Designing a minibinder against Salmonella CsgD

The target is the probable csgAB operon transcriptional regulatory protein of Salmonella typhimurium, known as CsgD, which controls the production of curli fibers.

Target sequence: MFNEVHSSHGHTLLLITKPSLQATALLQHLKQSLAITGKLHNIQRSLEDISAGCIVLMDMMEADKKLIHYWQDNLSRKNNNIKTLLLNTPDDYPYREIENWPHINGVFYATEDQEHVVSGLQGILRGECYFSQKLASYLITHSGNYRYNSTESALLTHREKEILNKLRIGASNNEIARSLFISENTVKTHLYNLFKKIAVKNRTQAVSWANDNLRR

Starting binder, 76 residues: SGLSSEDEEELQRIENARFEKEFKKLVRKKIYKVKPPRGRSIFRSILKYFSTRPQYPKEFREFLKESLKEFEAQDQ

Predicted starting complex, target first:
């Protein structure tokens, strides 16, 4: 009898936590219950590659501020098939901090038992999320917008930031060209691409965007 | 003086009804405004999840299923 399991094509489980007998037991239980592959990764060690279709379980009990920053940055550089879920999340962890996790798809709080984690992950494999009513409402309210704070500004190249900062002080295209040792036509091309990248239509909007998103 | 289990169930019913009403309004407000791929992915998964939860009334779940079809049609 042939059974086609949709998740088996591109899904594997990556449990990011402090290695322990408990973490290993949890991973094995999840692998067996979901009939997928998985591995454990030490939260304090870097990870260069994450396979496409990976479901990342991030153990928030083991994450300090530096580890959170590292993993958010690491995950933001990965392809679009990755799904991020938070595990052992403190019940007072702010919604705005949850919003900062790339590919966020669900939150398991520290009070969740293993049965709820399994059922939640089964939903993830079906293309669902795992968010509370309040968190879901918050995420729709805020994630549907172009809310790109310091993370969005960090995706700008050095040259793009230079150009925006010169626009903020009123530099003309000619002045920008001279200061950067490039042609005025090259400046116009940079501005066109930059305006598309930050979703603005003109210089005034670009300056406003820079004032909201770049420090200085 | 303290809350009975029946009182807790009634409070939960009230909270669910409030969520249903406000969530439908939020979906209507946002369905054509979610543009970034990240936001679209989150929106889709949330609609799919709540549309299949049996604890919510059939009318609410049907509204979300219709909204999900409309949302996915935007992707071509």
């Amino acid at each position: 009898m042939f059974n086609e399991v949709h998740s088996s094509h591109g899904h594997t489980l990556l449990l990011i936590t402090k290695p322990s007998l408990q973490a290993t037991a949890l991973l094995q239980h999840l692998k067996q219950s979901l009939a997928i592959t998985g591995k454990l990764h030490n939260i304090q060690r870097s990870l260069e590659d994450i396979s496409a279709g990976c479901i990342v379980l991030m153990d928030m009990m083991e994450a300090d501020k530096k580890l959170i920053h590292y993993w958010q940055d690491n995950l933001s550089r990965k392809n679009n098939n990755i799904k991020t879920l938070l595990l052992n999340t403190p019940d007072d962890y702010p919604y705005r901090e949850i919003e900062n996790w790339p590919h966020i798809n669900g939150v398991f709080y520290a009070t969740e038992d293993q049965e709820h984690v399994v059922s939640g992950l089964q939903g993830i494999l079906r293309g669902e999320c795992y968010f509370s009513q309040k968190l879901a409402s918050y995420l729709i309210t805020h994630s549907g917008n172009y809310r790109y704070n310091s993370t969005e500004s960090a995706l700008l190249t050095h040259r793009e930031k230079e150009i925006l900062n010169k626009l903020r002080i009123g530099a003309s295209n000619n002045e920008i060209a001279r200061s950067l040792f490039i042609s005025e036509n090259t400046v116009k091309t940079h501005l066109y691409n930059l305006f598309k990248k930050i979703a603005v239509k003109n210089r005034t909007q670009a300056v406003s965007w820079a004032n909201d998103n770049l420090r200085r | 003086s303290g809350l009975s289990s029946e009182d807790e169930e009634e409070l939960q019913r009230i909270e669910n009804a409030r969520f249903e009403k406000e969530f439908k309004k939020l979906v209507r407000k946002k369905i054509y405004k979610v543009k970034p791929p990240r936001g679209r992915s989150i929106f889709r998964s949330i609609l799919k999840y709540f549309s299949t939860r049996p604890q919510y009334p059939k009318e609410f779940r049907e509204f979300l299923k219709e909204s999900l079809k409309e949302f996915e049609a935007q992707d071509q």

The site spans a target helix from Gln133 to Thr141, the preceding stretch from Arg126 to Phe131, and the backbone of Glu99 and Trp101. The binder meets it mainly with helices 1 and 2. All structures and effects described here come from computational prediction, with none measured. Each variant is made from the parent, meaning the best design so far.

How does the starting binder respond to N16Y, G39H, S45I and K48Q?

Prediction: Binding is expected to weaken. Binder residues 16, 38 and 48 lose hydrogen bonds to the target, at Gln133, the Glu99 and Trp101 backbone, and the Arg126 backbone respectively. Gains such as a bond from binder His39 to target Gly144 apparently fail to compensate, though no single change can be blamed.

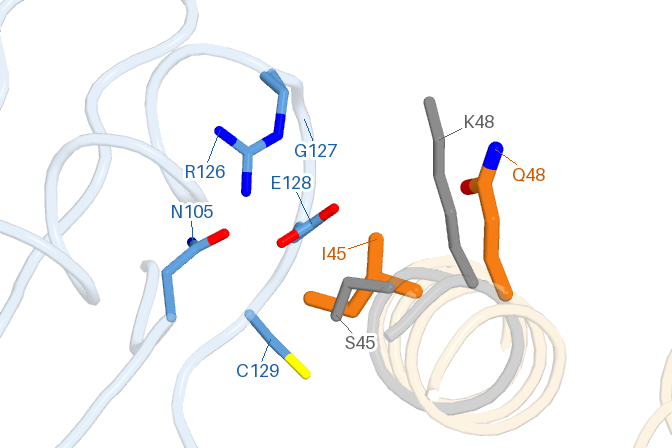
S45I and K48Q near target Asn105 and Arg126 to Cys129, with old side chains gray, new ones orange and target residues blue. In every panel, a dashed line is a polar contact in that particular model; a bond that most other predictions lack is treated as absent in the text.

What does V34T do in the loop after helix 1?

Prediction: It comes out slightly ahead and becomes the parent. Valine had no stable partner, whereas the similarly sized threonine rests against target Ser143 and hydrogen-bonds to it, which may explain the gain.

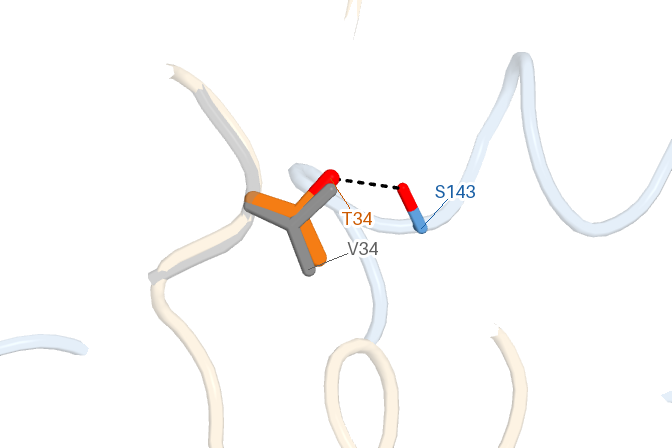
V34T beside target Ser143, with the old binder overlaid on the new pose.

What follows from combining R38K, K48R, Y49R and R53E?

Prediction: Modelled binding is greatly reduced. The binder sits differently, losing the backbone bonds of its Arg38, the packing of its Tyr49 on target Glu128 and Cys129, and its Arg53 salt bridge to Glu128. Reversing a charge beside that glutamate plausibly contributes.

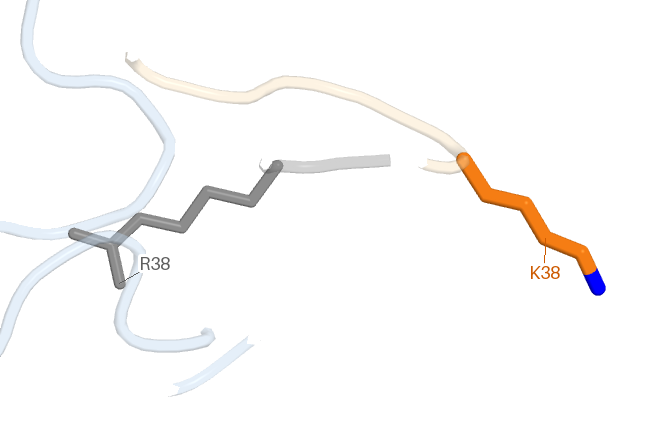
R38K, with the old binder overlaid on the new pose and no target residue near enough to draw.

What about K48R alone?

Prediction: Computed binding is essentially unchanged, so the parent stays. This helix 2 residue trades a backbone hydrogen bond at target Arg126 for one at Gly127 and leans on Glu128. Either long, positive side chain seems to serve.

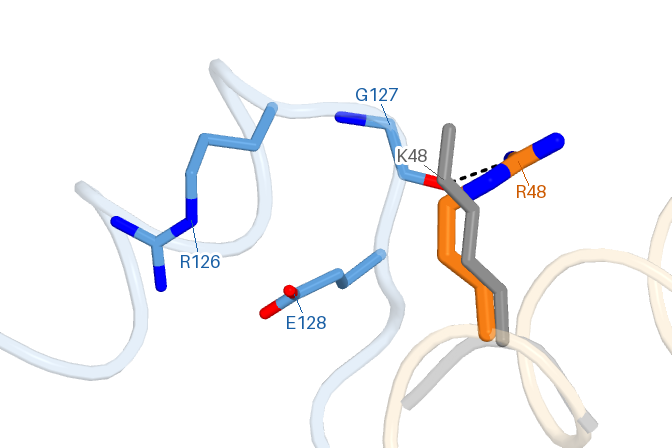
K48R beside target Arg126, Gly127 and Glu128.

How does helix 2 take R38M, G39W, S45N and I46F?

Prediction: The variant falls far behind, and the binder cannot be placed reliably. In the parent, binder Ile46 nestles among target Cys129, Phe131, Ala136 and Ile140. A phenyl ring may overfill that space, but the other changes could also be responsible.

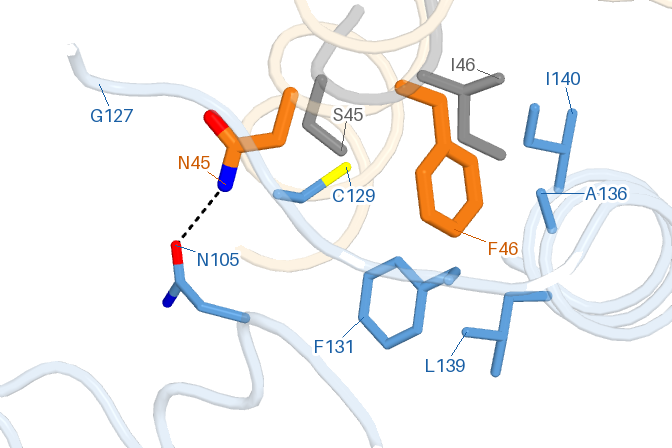
I46F and S45N near target Cys129, Phe131, Ala136 and Ile140.

What is the effect of L26D in helix 1?

Prediction: It is expected to reduce affinity sharply. Leucine lay against target Ser137, Ile140 and Thr141, while aspartate keeps only Thr141 and the binder shifts. A short, charged side chain is probably a poor cover for the nonpolar Ile140.

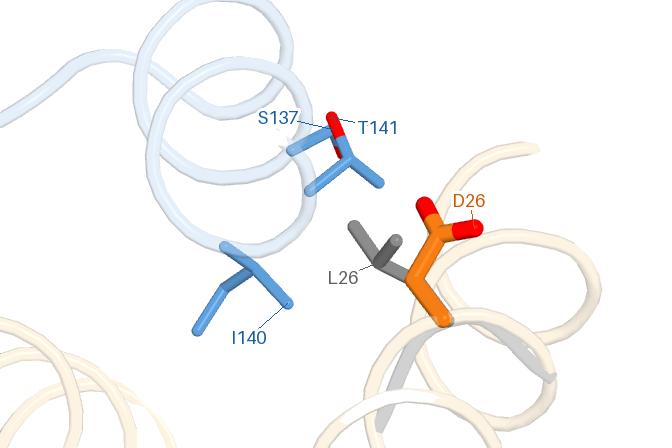
L26D near target Ser137, Ile140 and Thr141, with the old binder overlaid on the new pose.

How do L26H, T34N, P37T and I46F fare together?

Prediction: They are predicted to destabilize the complex severely, leaving no trustworthy arrangement. Binder Leu26 and Ile46 both touched target Ile140, so replacing them may disrupt one hydrophobic patch from two sides, although their effects cannot be separated from the rest.

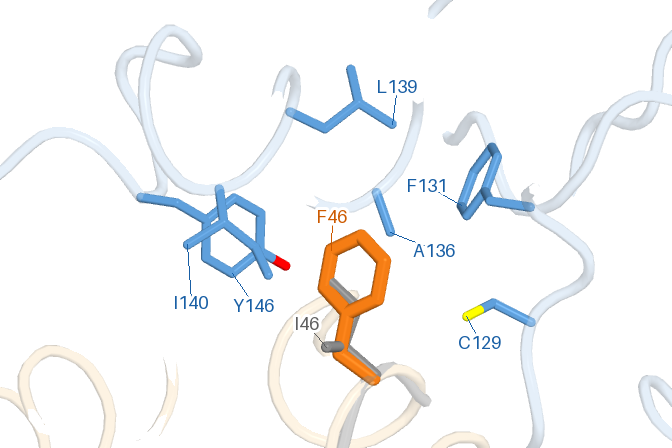
I46F near target Phe131, Ala136 and Ile140, with the old binder overlaid on the new pose.

Does the loop change P36R matter?

Prediction: It comes out about level and is not kept. Proline rested on target Gly144, and arginine only grazes Tyr146. Binder Thr34 also loses its bond to target Ser143, suggesting that this bond is dispensable.

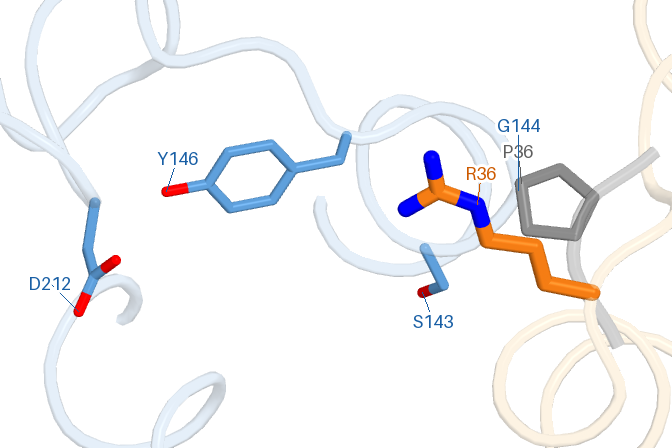
P36R near target Ser143, Gly144 and Tyr146.

What happens with S45G in helix 2?

Prediction: Computed binding is improved, and this becomes the parent. The backbone-to-backbone hydrogen bond with target Cys129 survives, packing on that cysteine is lost, and binder Tyr49 now reaches target Tyr130. Glycine usually costs helix stability, but here it may let the helix settle better against the target loop.

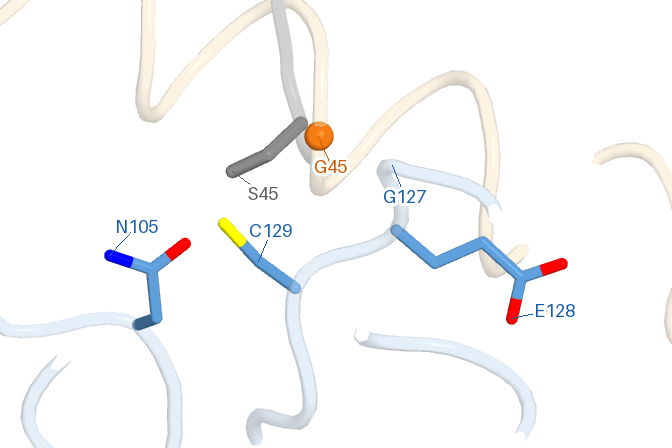
S45G beside target Asn105 and Gly127 to Cys129.

How does F23L in helix 1 compare?

Prediction: It is expected to hurt badly. Phenylalanine pressed on target Ile140, which leucine scarcely reaches. The binder shifts and its Lys30 lets go of target Ile140 and the Thr141 backbone, so the ring's size and shape seem to matter beyond simple hydrophobicity.

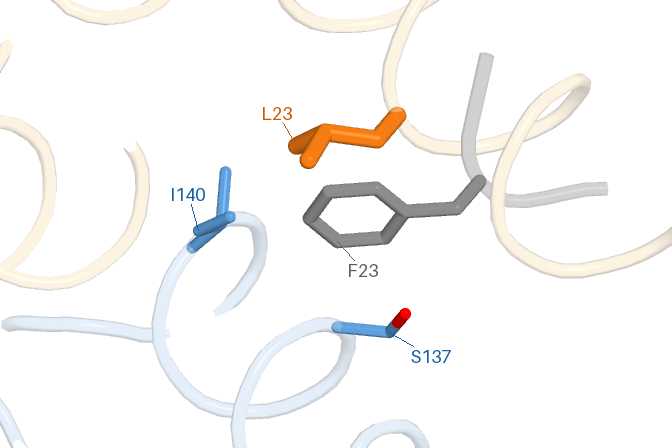
F23L beside target Ser137 and Ile140.

What does E15A do in the same helix?

Prediction: Expected affinity hardly moves, and the parent stays. Both glutamate and alanine merely brush target Gln133, as suits a peripheral position.

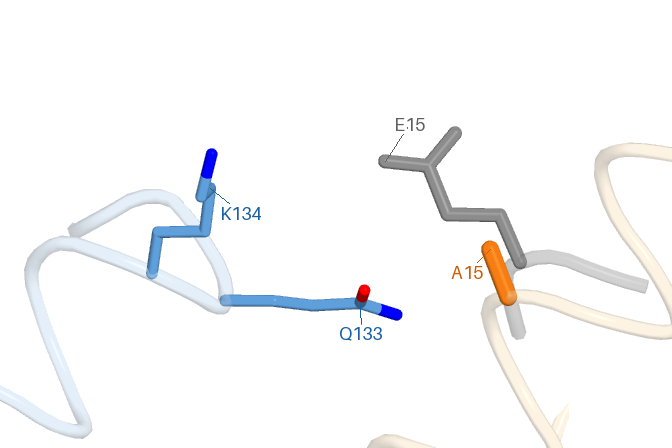
E15A near target Gln133 and Lys134.

What comes of G39N, G45I, K48L and Y49H?

Prediction: Modelled binding drops steeply. Binder residue 45 loses its backbone bond to target Cys129, and residue 48 its packing on Glu128. The binder moves, detaching its Arg38 from target Glu99 and Trp101. Bulk at position 45 is one plausible cause among several.

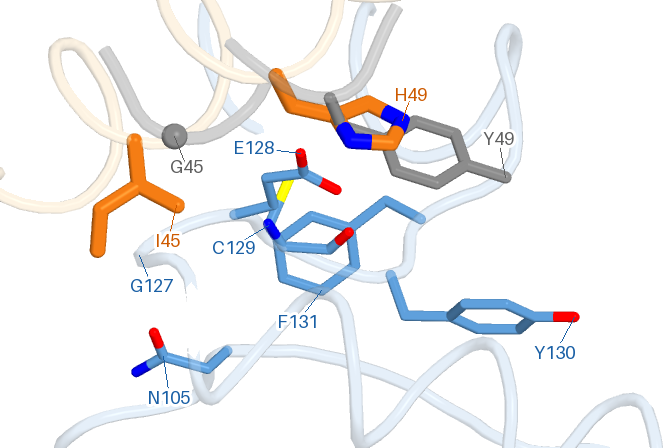
Y49H and G45I near target Asn105 and Gly127 to Phe131.

How does S41R in helix 2 perform?

Prediction: It roughly ties with the parent and is not adopted. Serine only skimmed target Cys129, while arginine lies along His103 and bonds to the Ile104 backbone. The contacts do not explain why this brings no gain.

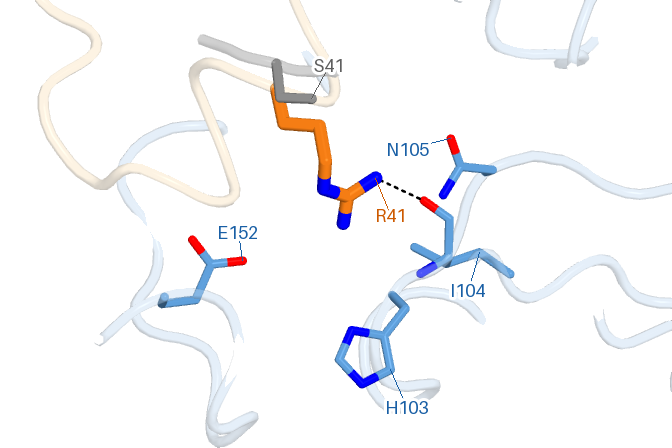
S41R near target His103, Ile104 and Glu152.

What is the result of G45W?

Prediction: It lands far behind, with no dependable binding geometry. Glycine sat backbone to backbone with target Cys129, an approach that probably leaves no room for an indole ring.

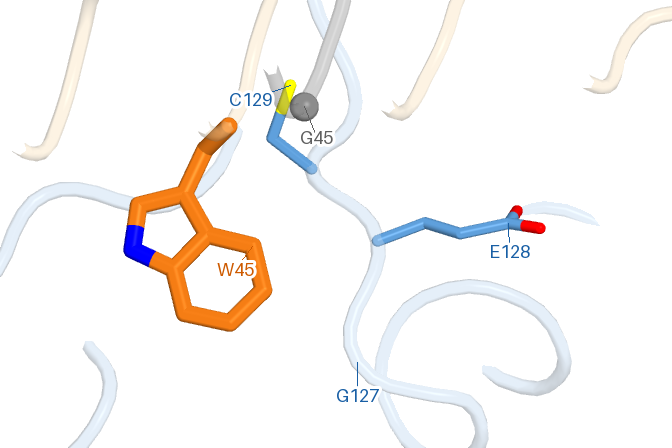
G45W beside target Gly127, Glu128 and Cys129.

Where do T34I, S41R, F50Y and K69A leave the design?

Prediction: They are expected to help slightly and are all carried forward. Binder Tyr50 gives up packing on target Ala136 but bonds to the backbone of Phe131 and Gln133, a role its hydroxyl allows. Binder Arg41 meets target His103 and Ile104 and forms a salt bridge with Glu152. Binder Ile34 touches target Ser143 without a hydrogen bond, and position 69 in helix 3 makes no lasting contact. The credit belongs to the set.

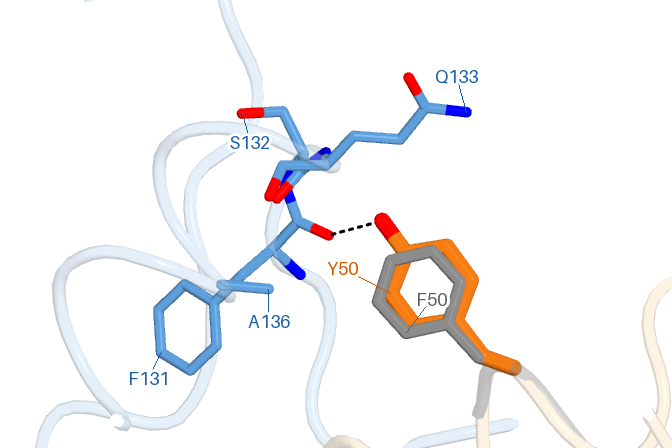
F50Y near target Phe131, Gln133 and Ala136, with the old binder overlaid on the new pose.

What does Y49H do by itself?

Prediction: Computed binding is about the same, so tyrosine stays. Histidine keeps the packing on target Glu128 and Tyr130 and adds a hydrogen bond to Glu128. Either ring appears to fit.

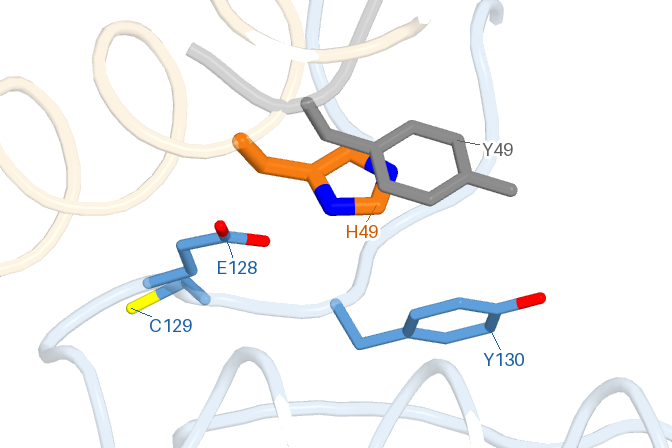
Y49H beside target Glu128, Cys129 and Tyr130.

How do R38S, R41K, G45S and Y50F compare with the parent?

Prediction: They come out about even and are not kept. Binder residues 38, 41 and 50 lose their bonds to the target backbone, and the binder shifts. New hydrogen bonds from binder Ser38 to target Glu152 and from binder Ser45 to target Asn105 may offset the losses.

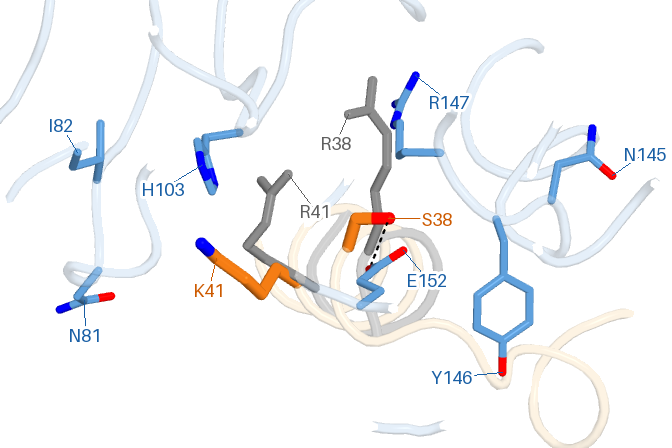
R38S and R41K near target Asn81, Ile82, His103 and Glu152.

The best design carries V34I, S41R, S45G, F50Y and K69A relative to the start. It comes out far ahead of the starting binder in the prediction, with a confidently modelled interface.

Final sequence: SGLSSEDEEELQRIENARFEKEFKKLVRKKIYKIKPPRGRRIFRGILKYYSTRPQYPKEFREFLKESLAEFEAQDQ

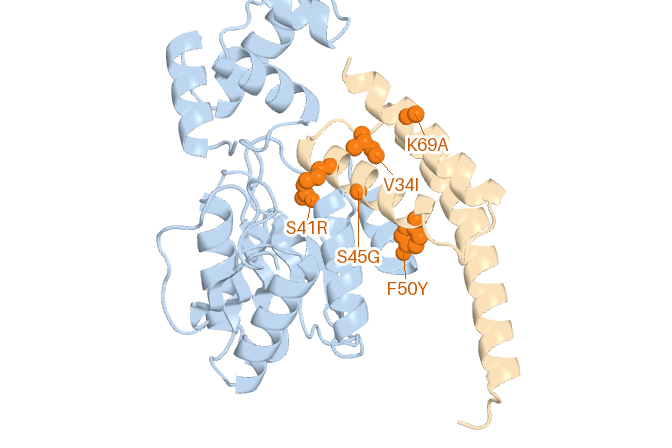
The final complex, with the target pale blue, the binder pale orange and side chains that differ from the start as orange spheres.

The predictions favor a hydrophobic cover over target Ile140 and its neighbors. Single changes support binder Phe23 and Leu26 in that role, while the case for Ile42, Phe43 and Ile46 rests mainly on their contacts. They also favor a small residue at binder position 45 that keeps the backbone bond to target Cys129, with glycine ahead of serine in the direct comparison.

Around this core, the favored binder has a ring at 49, a long positive side chain at 48 and Arg53 paired with target Glu128. Its Arg38, Arg41 and Tyr50 bond to the target backbone, though another polar arrangement does about as well, and extra contacts alone promise no gain. The predictions argue against aspartate at 26, a smaller side chain at 23, bulk at 45, and replacing several core residues at once.